# Redesigning a minibinder, one candidate at a time

The target is the Activator of Hsp90 ATPase homologue 1/2-like C-terminal domain-containing protein from Chitinophaga.

Target sequence: MRKLFIEKAIIIDAHISDVWKVLTDPQLNKQWIQEWWPELETLEADWRPGGHVVWKLKDGQTGADGKVTIADPYTMLSFSFRINEPNTSKQEIITYKLEERDNHTYLLVTVGDYGDTPEHELCYPGAVESWDLSLPKIKALSEK

Starting binder sequence: MKKNYKGKDFKDLTEEEKKELKKEVRKYYEENGVEEAYEYLKEQEKKGFSPNVSPPTFYKLLVN

All structures and effects described here are computed predictions, and none has been checked by experiment.

## Candidate 1

Problem: The starting binder is the first template, the running best on which swaps are made. What does K42A/P56L/K60Y do in helices 2 and 3?

Solution: It is expected to reduce affinity greatly. In the template, Pro56 rests against the target's Trp36, Trp37 and Ile83, Lys60 meets target Ile83 and Glu85, and Lys42 grazes target Glu129. The candidate has no reliable bound arrangement. Losing a rigid proline and positive charges near glutamates may both contribute.

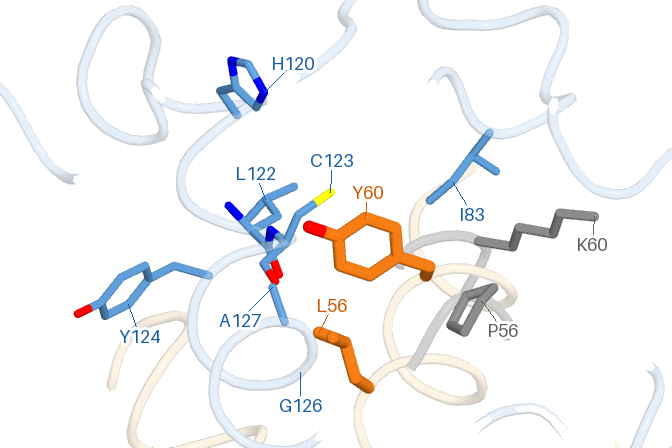
P56L/K60Y overlaid on the template's pose, with old side chains gray, new ones orange, and target residues, including Ile83 and Leu122, blue. Each close-up shows one of several predicted models, with close polar atoms joined by dashes; the text follows the consensus of the predictions, so the two can differ.

## Candidate 2

Problem: How does the binder fare with Y59H/V63I/N64E, in helix 3 and the tail after it?

Solution: These swaps are expected to reduce affinity sharply, so the template stays. Its Tyr59 lies among target Ile83, Thr88, Lys90, Glu119, Leu122 and Cys123, hydrogen bonding to Thr88 and Glu119. Its Asn64 hydrogen bonds to target Glu85 and Asn87. The new contacts are uncertain, but histidine may fill the tyrosine's pocket poorly, and a glutamate at 64 could repel target Glu85.

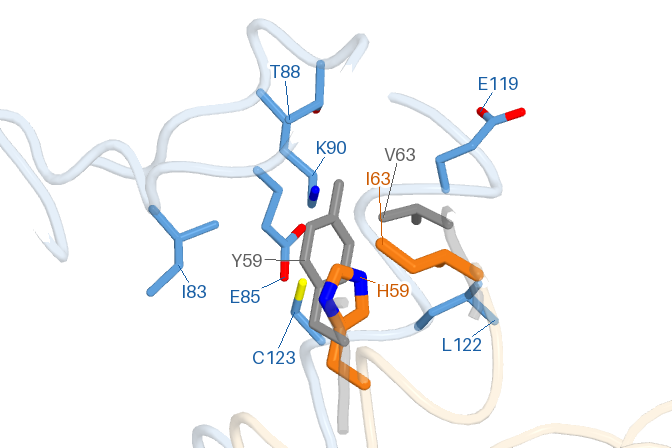
Y59H/V63I with target Ile83, Glu85, Thr88 and Glu119.

## Candidate 3

Problem: E39K/Y59F/V63I reverses a charge in helix 2, and removes a hydroxyl and adds a carbon in helix 3. What follows?

Solution: The combination is expected to enhance affinity and becomes the template. Binder Phe59 keeps the tyrosine's neighbors without its hydrogen bonds, suggesting that the ring matters more than the hydroxyl. Binder Val63 touched target Glu85 and made a backbone hydrogen bond to Asn87; Ile63 instead lies against target Glu85, Asn87 and Thr88. Binder position 39 has no lasting contact either way. Broader packing may help, though no swap is tested alone.

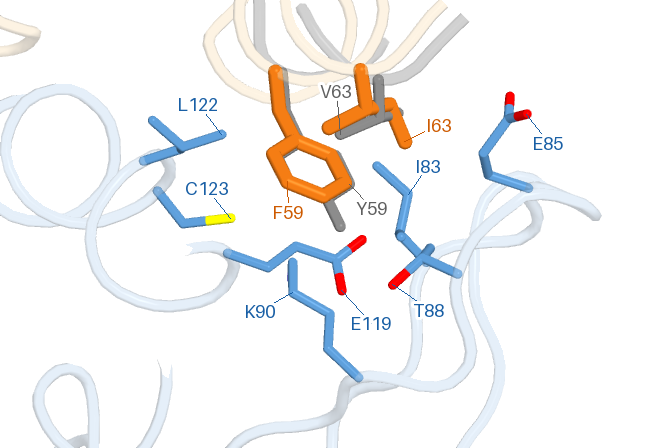
Y59F/V63I among target Ile83, Glu85, Thr88 and Leu122.

## Candidate 4

Problem: What happens with Y38W/S54D/P56W, which puts tryptophans in helices 2 and 3 and an acid in the loop between?

Solution: The set is expected to reduce affinity severely and is dropped. The template's Tyr38 covers target Pro125 and Gly126 and hydrogen bonds to Glu129, while its Ser54 skims target Trp36, Trp37 and Glu39. No dependable complex emerges. Tryptophan may be too bulky, particularly where the binder's compact Pro56 sat.

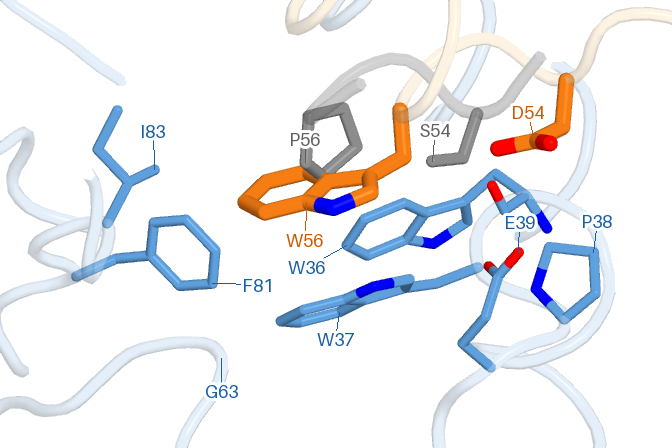
S54D/P56W near target Trp36, Trp37, Glu39 and Ile83.

## Candidate 5

Problem: P55A/P56L/F59Y replaces both prolines at the start of helix 3 and restores the tyrosine. How does it compare?

Solution: It is expected to reduce affinity by a wide margin. Binder Ala55 keeps the proline's contact with target Gly126 but loses Trp36. Binder Leu56 retains its predecessor's partners and adds target Phe81. Binder Tyr59 regains its hydrogen bonds but leaves target Ile83, and Ile63 loses target Glu85. The prolines may supply a shape that these new contacts cannot replace, and the template keeps them.

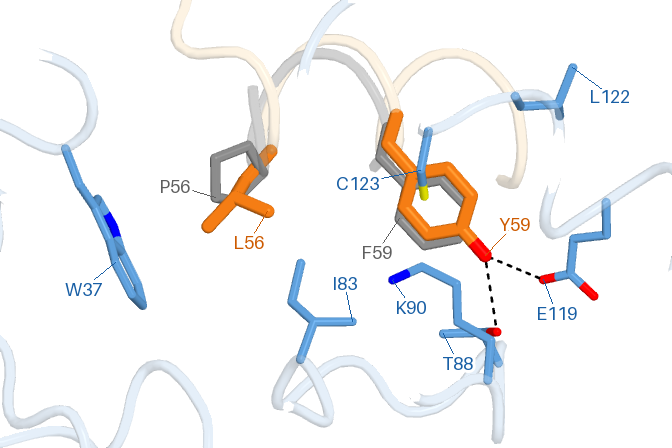
P56L/F59Y with target Trp37, Ile83, Thr88 and Glu119.

## Candidate 6

Problem: What comes of E15K/V34A/I63V, one swap in each helix?

Solution: This candidate is expected to reduce affinity and is set aside. Binder Val34 touched target Leu122 and Pro125, whereas alanine reaches only Leu122. Shortening binder Ile63 keeps target Glu85 but gives up packing against Asn87 and Thr88. Binder Ser54 gains contact with target Trp37, and position 15 stays off the interface. Thinner packing at 34 and 63 is a plausible cause.

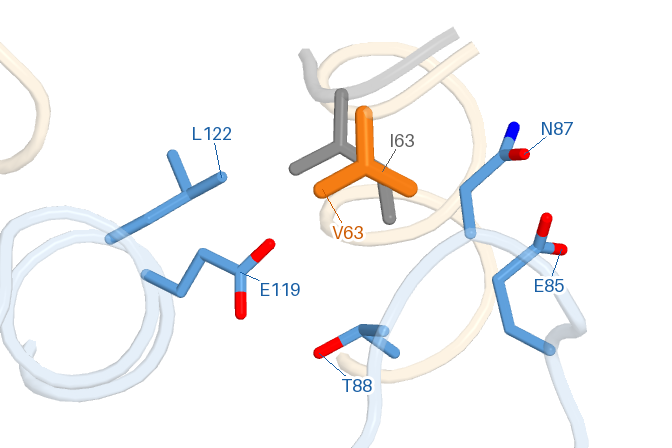
I63V beside target Glu85, Asn87 and Thr88.

## Candidate 7

Problem: Y29I/E35D/F58I trades rings in helices 1 and 3 for isoleucines and shortens an acid in helix 2. Which way does predicted affinity move?

Solution: The swaps are expected to reduce it substantially, leaving the template unchanged. Binder Tyr29 leans on target Leu122, which binder Phe58 also brushes, and Glu35 just reaches target Pro125. The candidate cannot be placed with confidence. The rings may support both the binder's fold and its fit around Leu122.

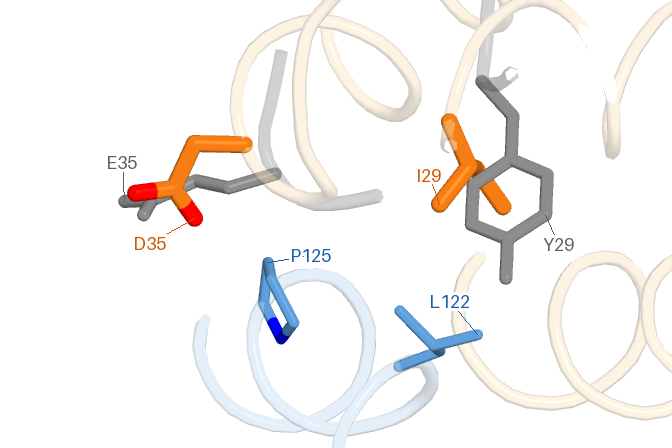
Y29I/E35D with target Leu122 and Pro125.

## Candidate 8

Problem: All of D9S/T14S/F49R falls in the binder's loops. What is the effect?

Solution: The trio is expected to enhance affinity and is carried forward. None of these positions holds a steady target contact before or after, so contacts do not explain the gain. Removing an acid and adding an arginine makes the binder more positive, which might suit this glutamate-rich site.

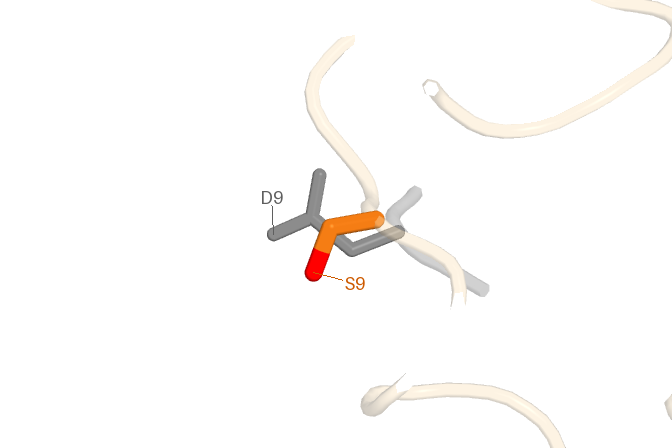
D9S, with no target residue near enough to draw.

## Candidate 9

Problem: How about F10Y/E45T/S54D, which changes two loop residues and position 45 in helix 2?

Solution: This set is expected to enhance affinity, making it the new template. Where binder Ser54 made only glancing contacts, Asp54 settles against target Trp37. Positions 10 and 45 stay off the interface, yet binder Lys11 now meets target Glu39, and binder Lys42 forms a salt bridge with target Glu129. The benefit may be partly indirect and cannot be assigned to one swap.

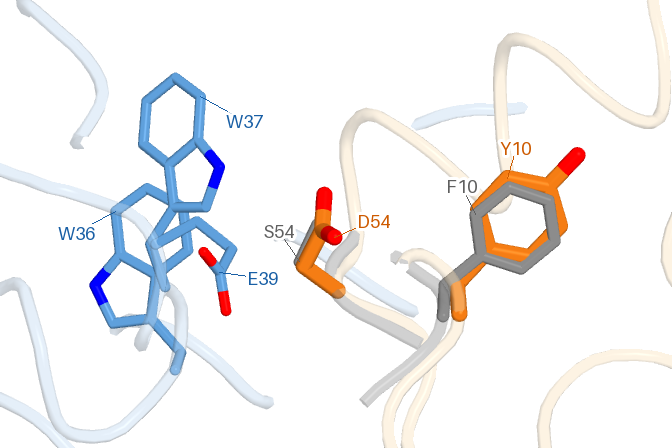
F10Y/S54D with target Trp36, Trp37 and Glu39.

## Candidate 10

Problem: What if P55N/F59H/I63H makes helix 3 more polar?

Solution: That is expected to reduce affinity greatly, and the template stands. Its Pro55 fits against target Trp36 and Gly126, its Phe59 between target Ile83 and Leu122, and its Ile63 along the target loop bearing Glu85. The candidate's placement is unresolved. Polar groups cost more to remove from water, which may make them poor substitutes here.

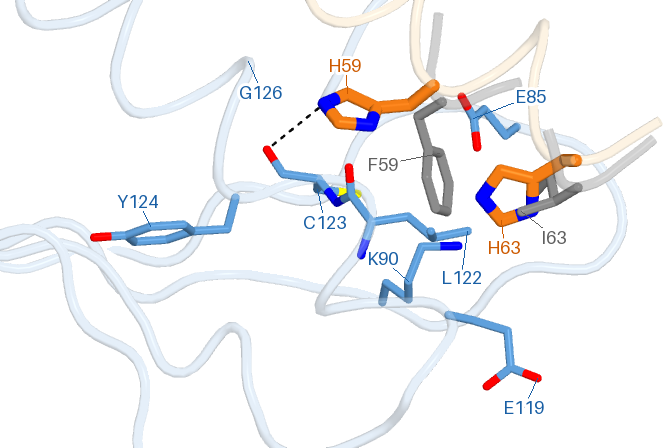
F59H/I63H with target Glu85, Lys90, Glu119 and Leu122.

## Candidate 11

Problem: P56Y/F59V/K60H redistributes bulk along helix 3. How does the design respond?

Solution: The change is expected to reduce affinity steeply and is not kept. Besides Pro56 and Phe59, it replaces binder Lys60, which now touches target Glu85 and hydrogen bonds to the backbone of target Asn84. No trustworthy new contacts are available. Tyrosine may crowd the target's tryptophans, while valine probably underfills the phenylalanine's pocket.

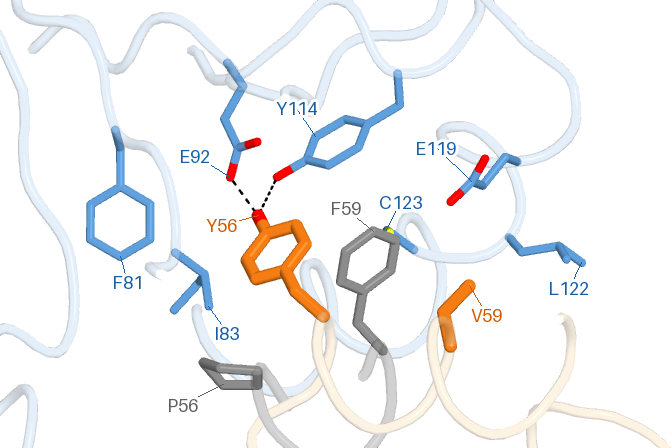
P56Y/F59V with target Phe81, Ile83, Glu119 and Leu122.

## Candidate 12

Problem: What does K60H/L62P/N64D do at the binder's C-terminal end?

Solution: It is expected to reduce affinity heavily, so the template holds. The swaps alter binder Lys60, the partner of target Asn84; Leu62, which sits against target Leu122; and Asn64, which bonds to target Glu85 and Asn87. The resulting complex is uncertain. Proline lacks a backbone amide hydrogen and may disrupt the helix this far along it, while aspartate could repel Glu85.

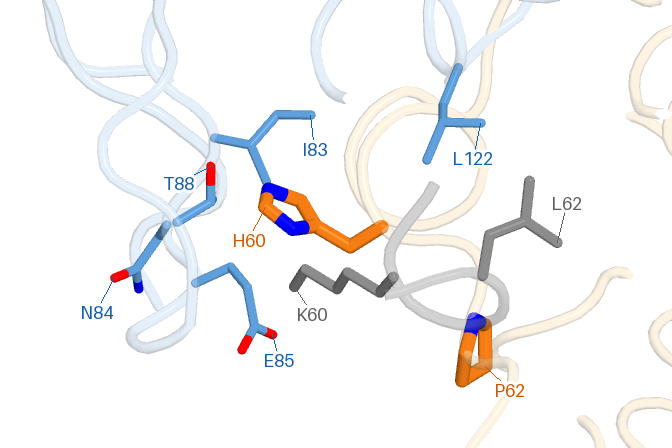
K60H/L62P overlaid on the template's pose, with target Asn84, Glu85 and Leu122.

## Candidate 13

Problem: K11D/F59Y/I63R reverses a loop charge and gives helix 3 a hydroxyl and an arginine. What is the balance?

Solution: Together they are expected to reduce affinity strongly, and none is retained. Binder Tyr59 hydrogen bonds to target Thr88 and Glu119. Binder Arg63 forms salt bridges with target Glu85 and Glu119 and bonds to the backbone of Pro86 and Asn87. However, the binder's Lys60 and Asn64 lose their hydrogen bonds, and its Asp11 puts negative charge beside target Glu39, where lysine had rested. These costs appear to outweigh the new bonds.

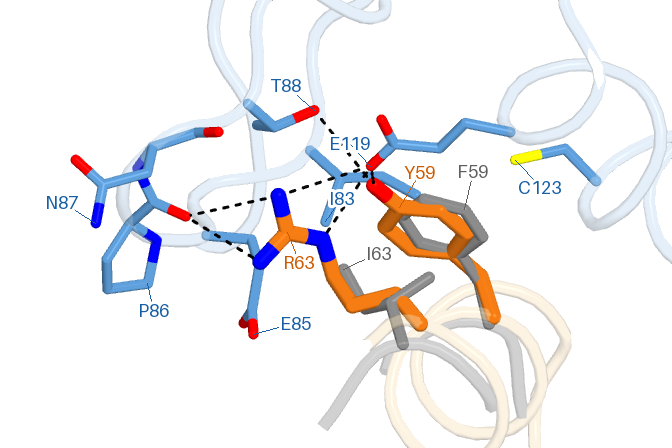
F59Y/I63R with target Glu85, Pro86, Asn87, Thr88 and Glu119.

## Candidate 14

Problem: Where does S9K/Y38Q/D54Q lead, with swaps in two loops and helix 2?

Solution: It is expected to reduce affinity sharply and is discarded. In the template, Ser9 lightly touches target Glu39, Tyr38 spans target Pro125, Gly126 and Glu129, and Asp54 meets target Trp37. The candidate finds no convincing position. Glutamine can hydrogen bond, but may lack the broad face needed to cover the target helix.

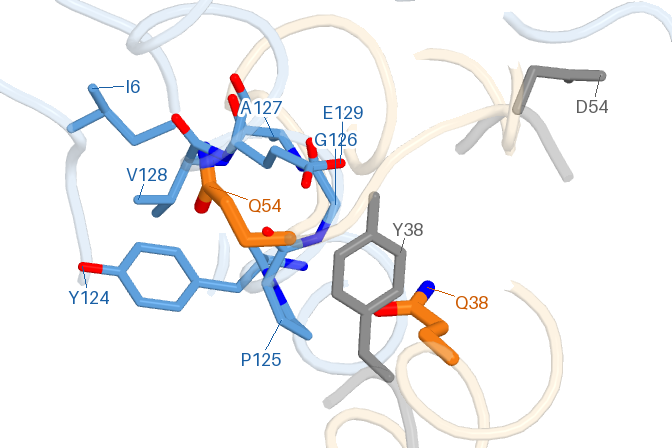
Y38Q/D54Q overlaid on the template's pose, with target Pro125, Gly126 and Glu129.

## Candidate 15

Problem: S9D/E35M/N64G restores a loop aspartate, puts methionine in helix 2 and ends the chain with glycine. What results?

Solution: These swaps are expected to reduce affinity greatly, and the template remains. Its Ser9 and Glu35 only brush target Glu39 and Pro125, respectively. Although the new arrangement is unclear, glycine has no side chain to bond with target Glu85 and Asn87 as binder Asn64 could, and Asp9 may repel target Glu39.

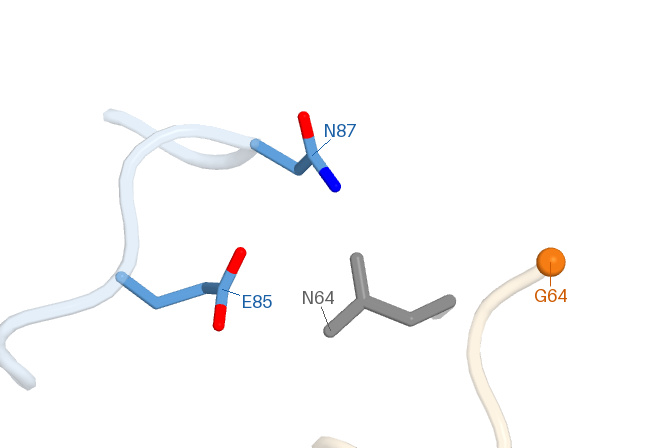
N64G overlaid on the template's pose, beside target Glu85 and Asn87.

## Candidate 16

Problem: How does Y38K/F59Y/K60R, in helices 2 and 3, play out?

Solution: This combination is expected to reduce affinity severely and goes no further. It removes the binder's ring over target Pro125 and Gly126, adds a hydroxyl near target Thr88, and changes the partner of target Asn84. No reliable binding mode is predicted. Lysine could in principle pair with target Glu129, but charge may be no substitute for the packing of binder Tyr38.

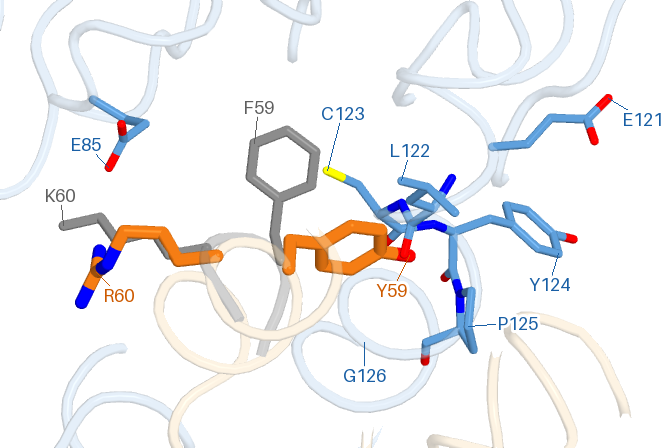
F59Y/K60R overlaid on the template's pose, with target Glu85, Leu122 and Cys123.

## Candidate 17

Problem: V34P/I63R/N64D places proline in helix 2 and opposite charges at the chain's end. What is the verdict?

Solution: The candidate is expected to reduce affinity substantially and is passed over. Binder Pro34 keeps target Leu122 but loses Pro125. Binder Arg63 again bridges to target Glu85 and Glu119 and bonds to the loop's backbone. Meanwhile, binder Asp64 has no stable contact, Phe59 loses target Thr88, and Lys60 loses its bond to target Asn84. Both Arg63 candidates sacrifice bonds at 60 and 64, so arginine may displace its neighbors.

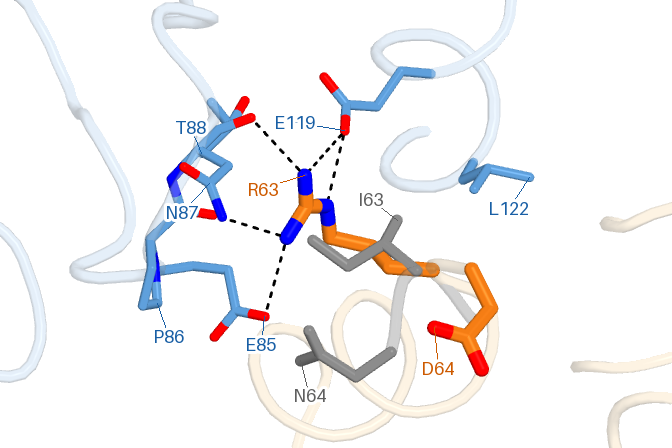
I63R/N64D with target Glu85, Pro86, Asn87 and Glu119.

## Candidate 18

Problem: What should one expect from E35D/Y38M/D54N, in helix 2 and the following loop?

Solution: It is expected to reduce affinity by a large margin, so the template is kept. The swaps affect the binder's faint contact from Glu35 to target Pro125, its Tyr38 contacts along that helix, and its Asp54 contact with target Trp37. The new geometry is in doubt. Methionine offers neither a ring nor a hydroxyl for target Glu129, which may explain part of the loss.

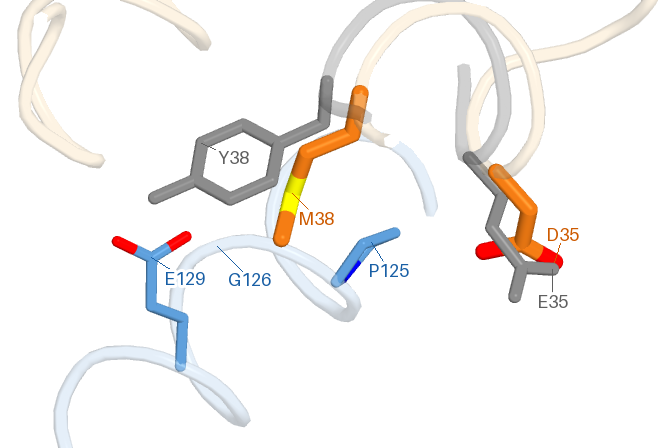
E35D/Y38M beside target Pro125, Gly126 and Glu129.

## The resulting design

Candidate 9 is the best overall and is expected to enhance affinity greatly over the start. It carries D9S/F10Y/T14S/E39K/E45T/F49R/S54D/Y59F/V63I, accumulated from candidates 3, 8 and 9.

Final binder sequence: MKKNYKGKSYKDLSEEEKKELKKEVRKYYEENGVEEAYKYLKEQTKKGRSPNVDPPTFFKLLIN

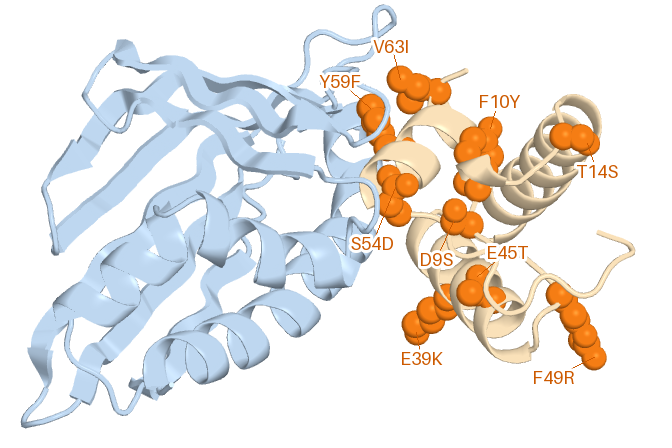
The whole final complex, with the target pale blue, the binder pale orange, and side chains that differ from the start as orange spheres.

## What this target wants from a binder

The predictions favor close packing along helix 3: prolines at 55 and 56 by the target's Trp36 and Trp37, phenylalanine at 59 between target Ile83 and Leu122, and isoleucine at 63 against the adjoining loop. Binder Tyr29, Val34 and Leu62 gather around target Leu122, while Tyr38 supplies a ring and a hydrogen bond farther along that target helix.

Around this center, they favor lysines at binder positions 11, 42 and 60, near target Glu39, Glu129 and Glu85. Aspartate at 54 sits against target Trp37, and neutral asparagine at 64 bonds to target Glu85 and Asn87.

They disfavor candidates with larger residues at 56, histidine or valine at 59, replacements for Tyr38, acids at 11 or 64, or arginine at 63 despite its salt bridges. Because the swaps always come in groups, each preference is an inference, but the predictions broadly favor preserving the existing fit over trading it for extra polar bonds.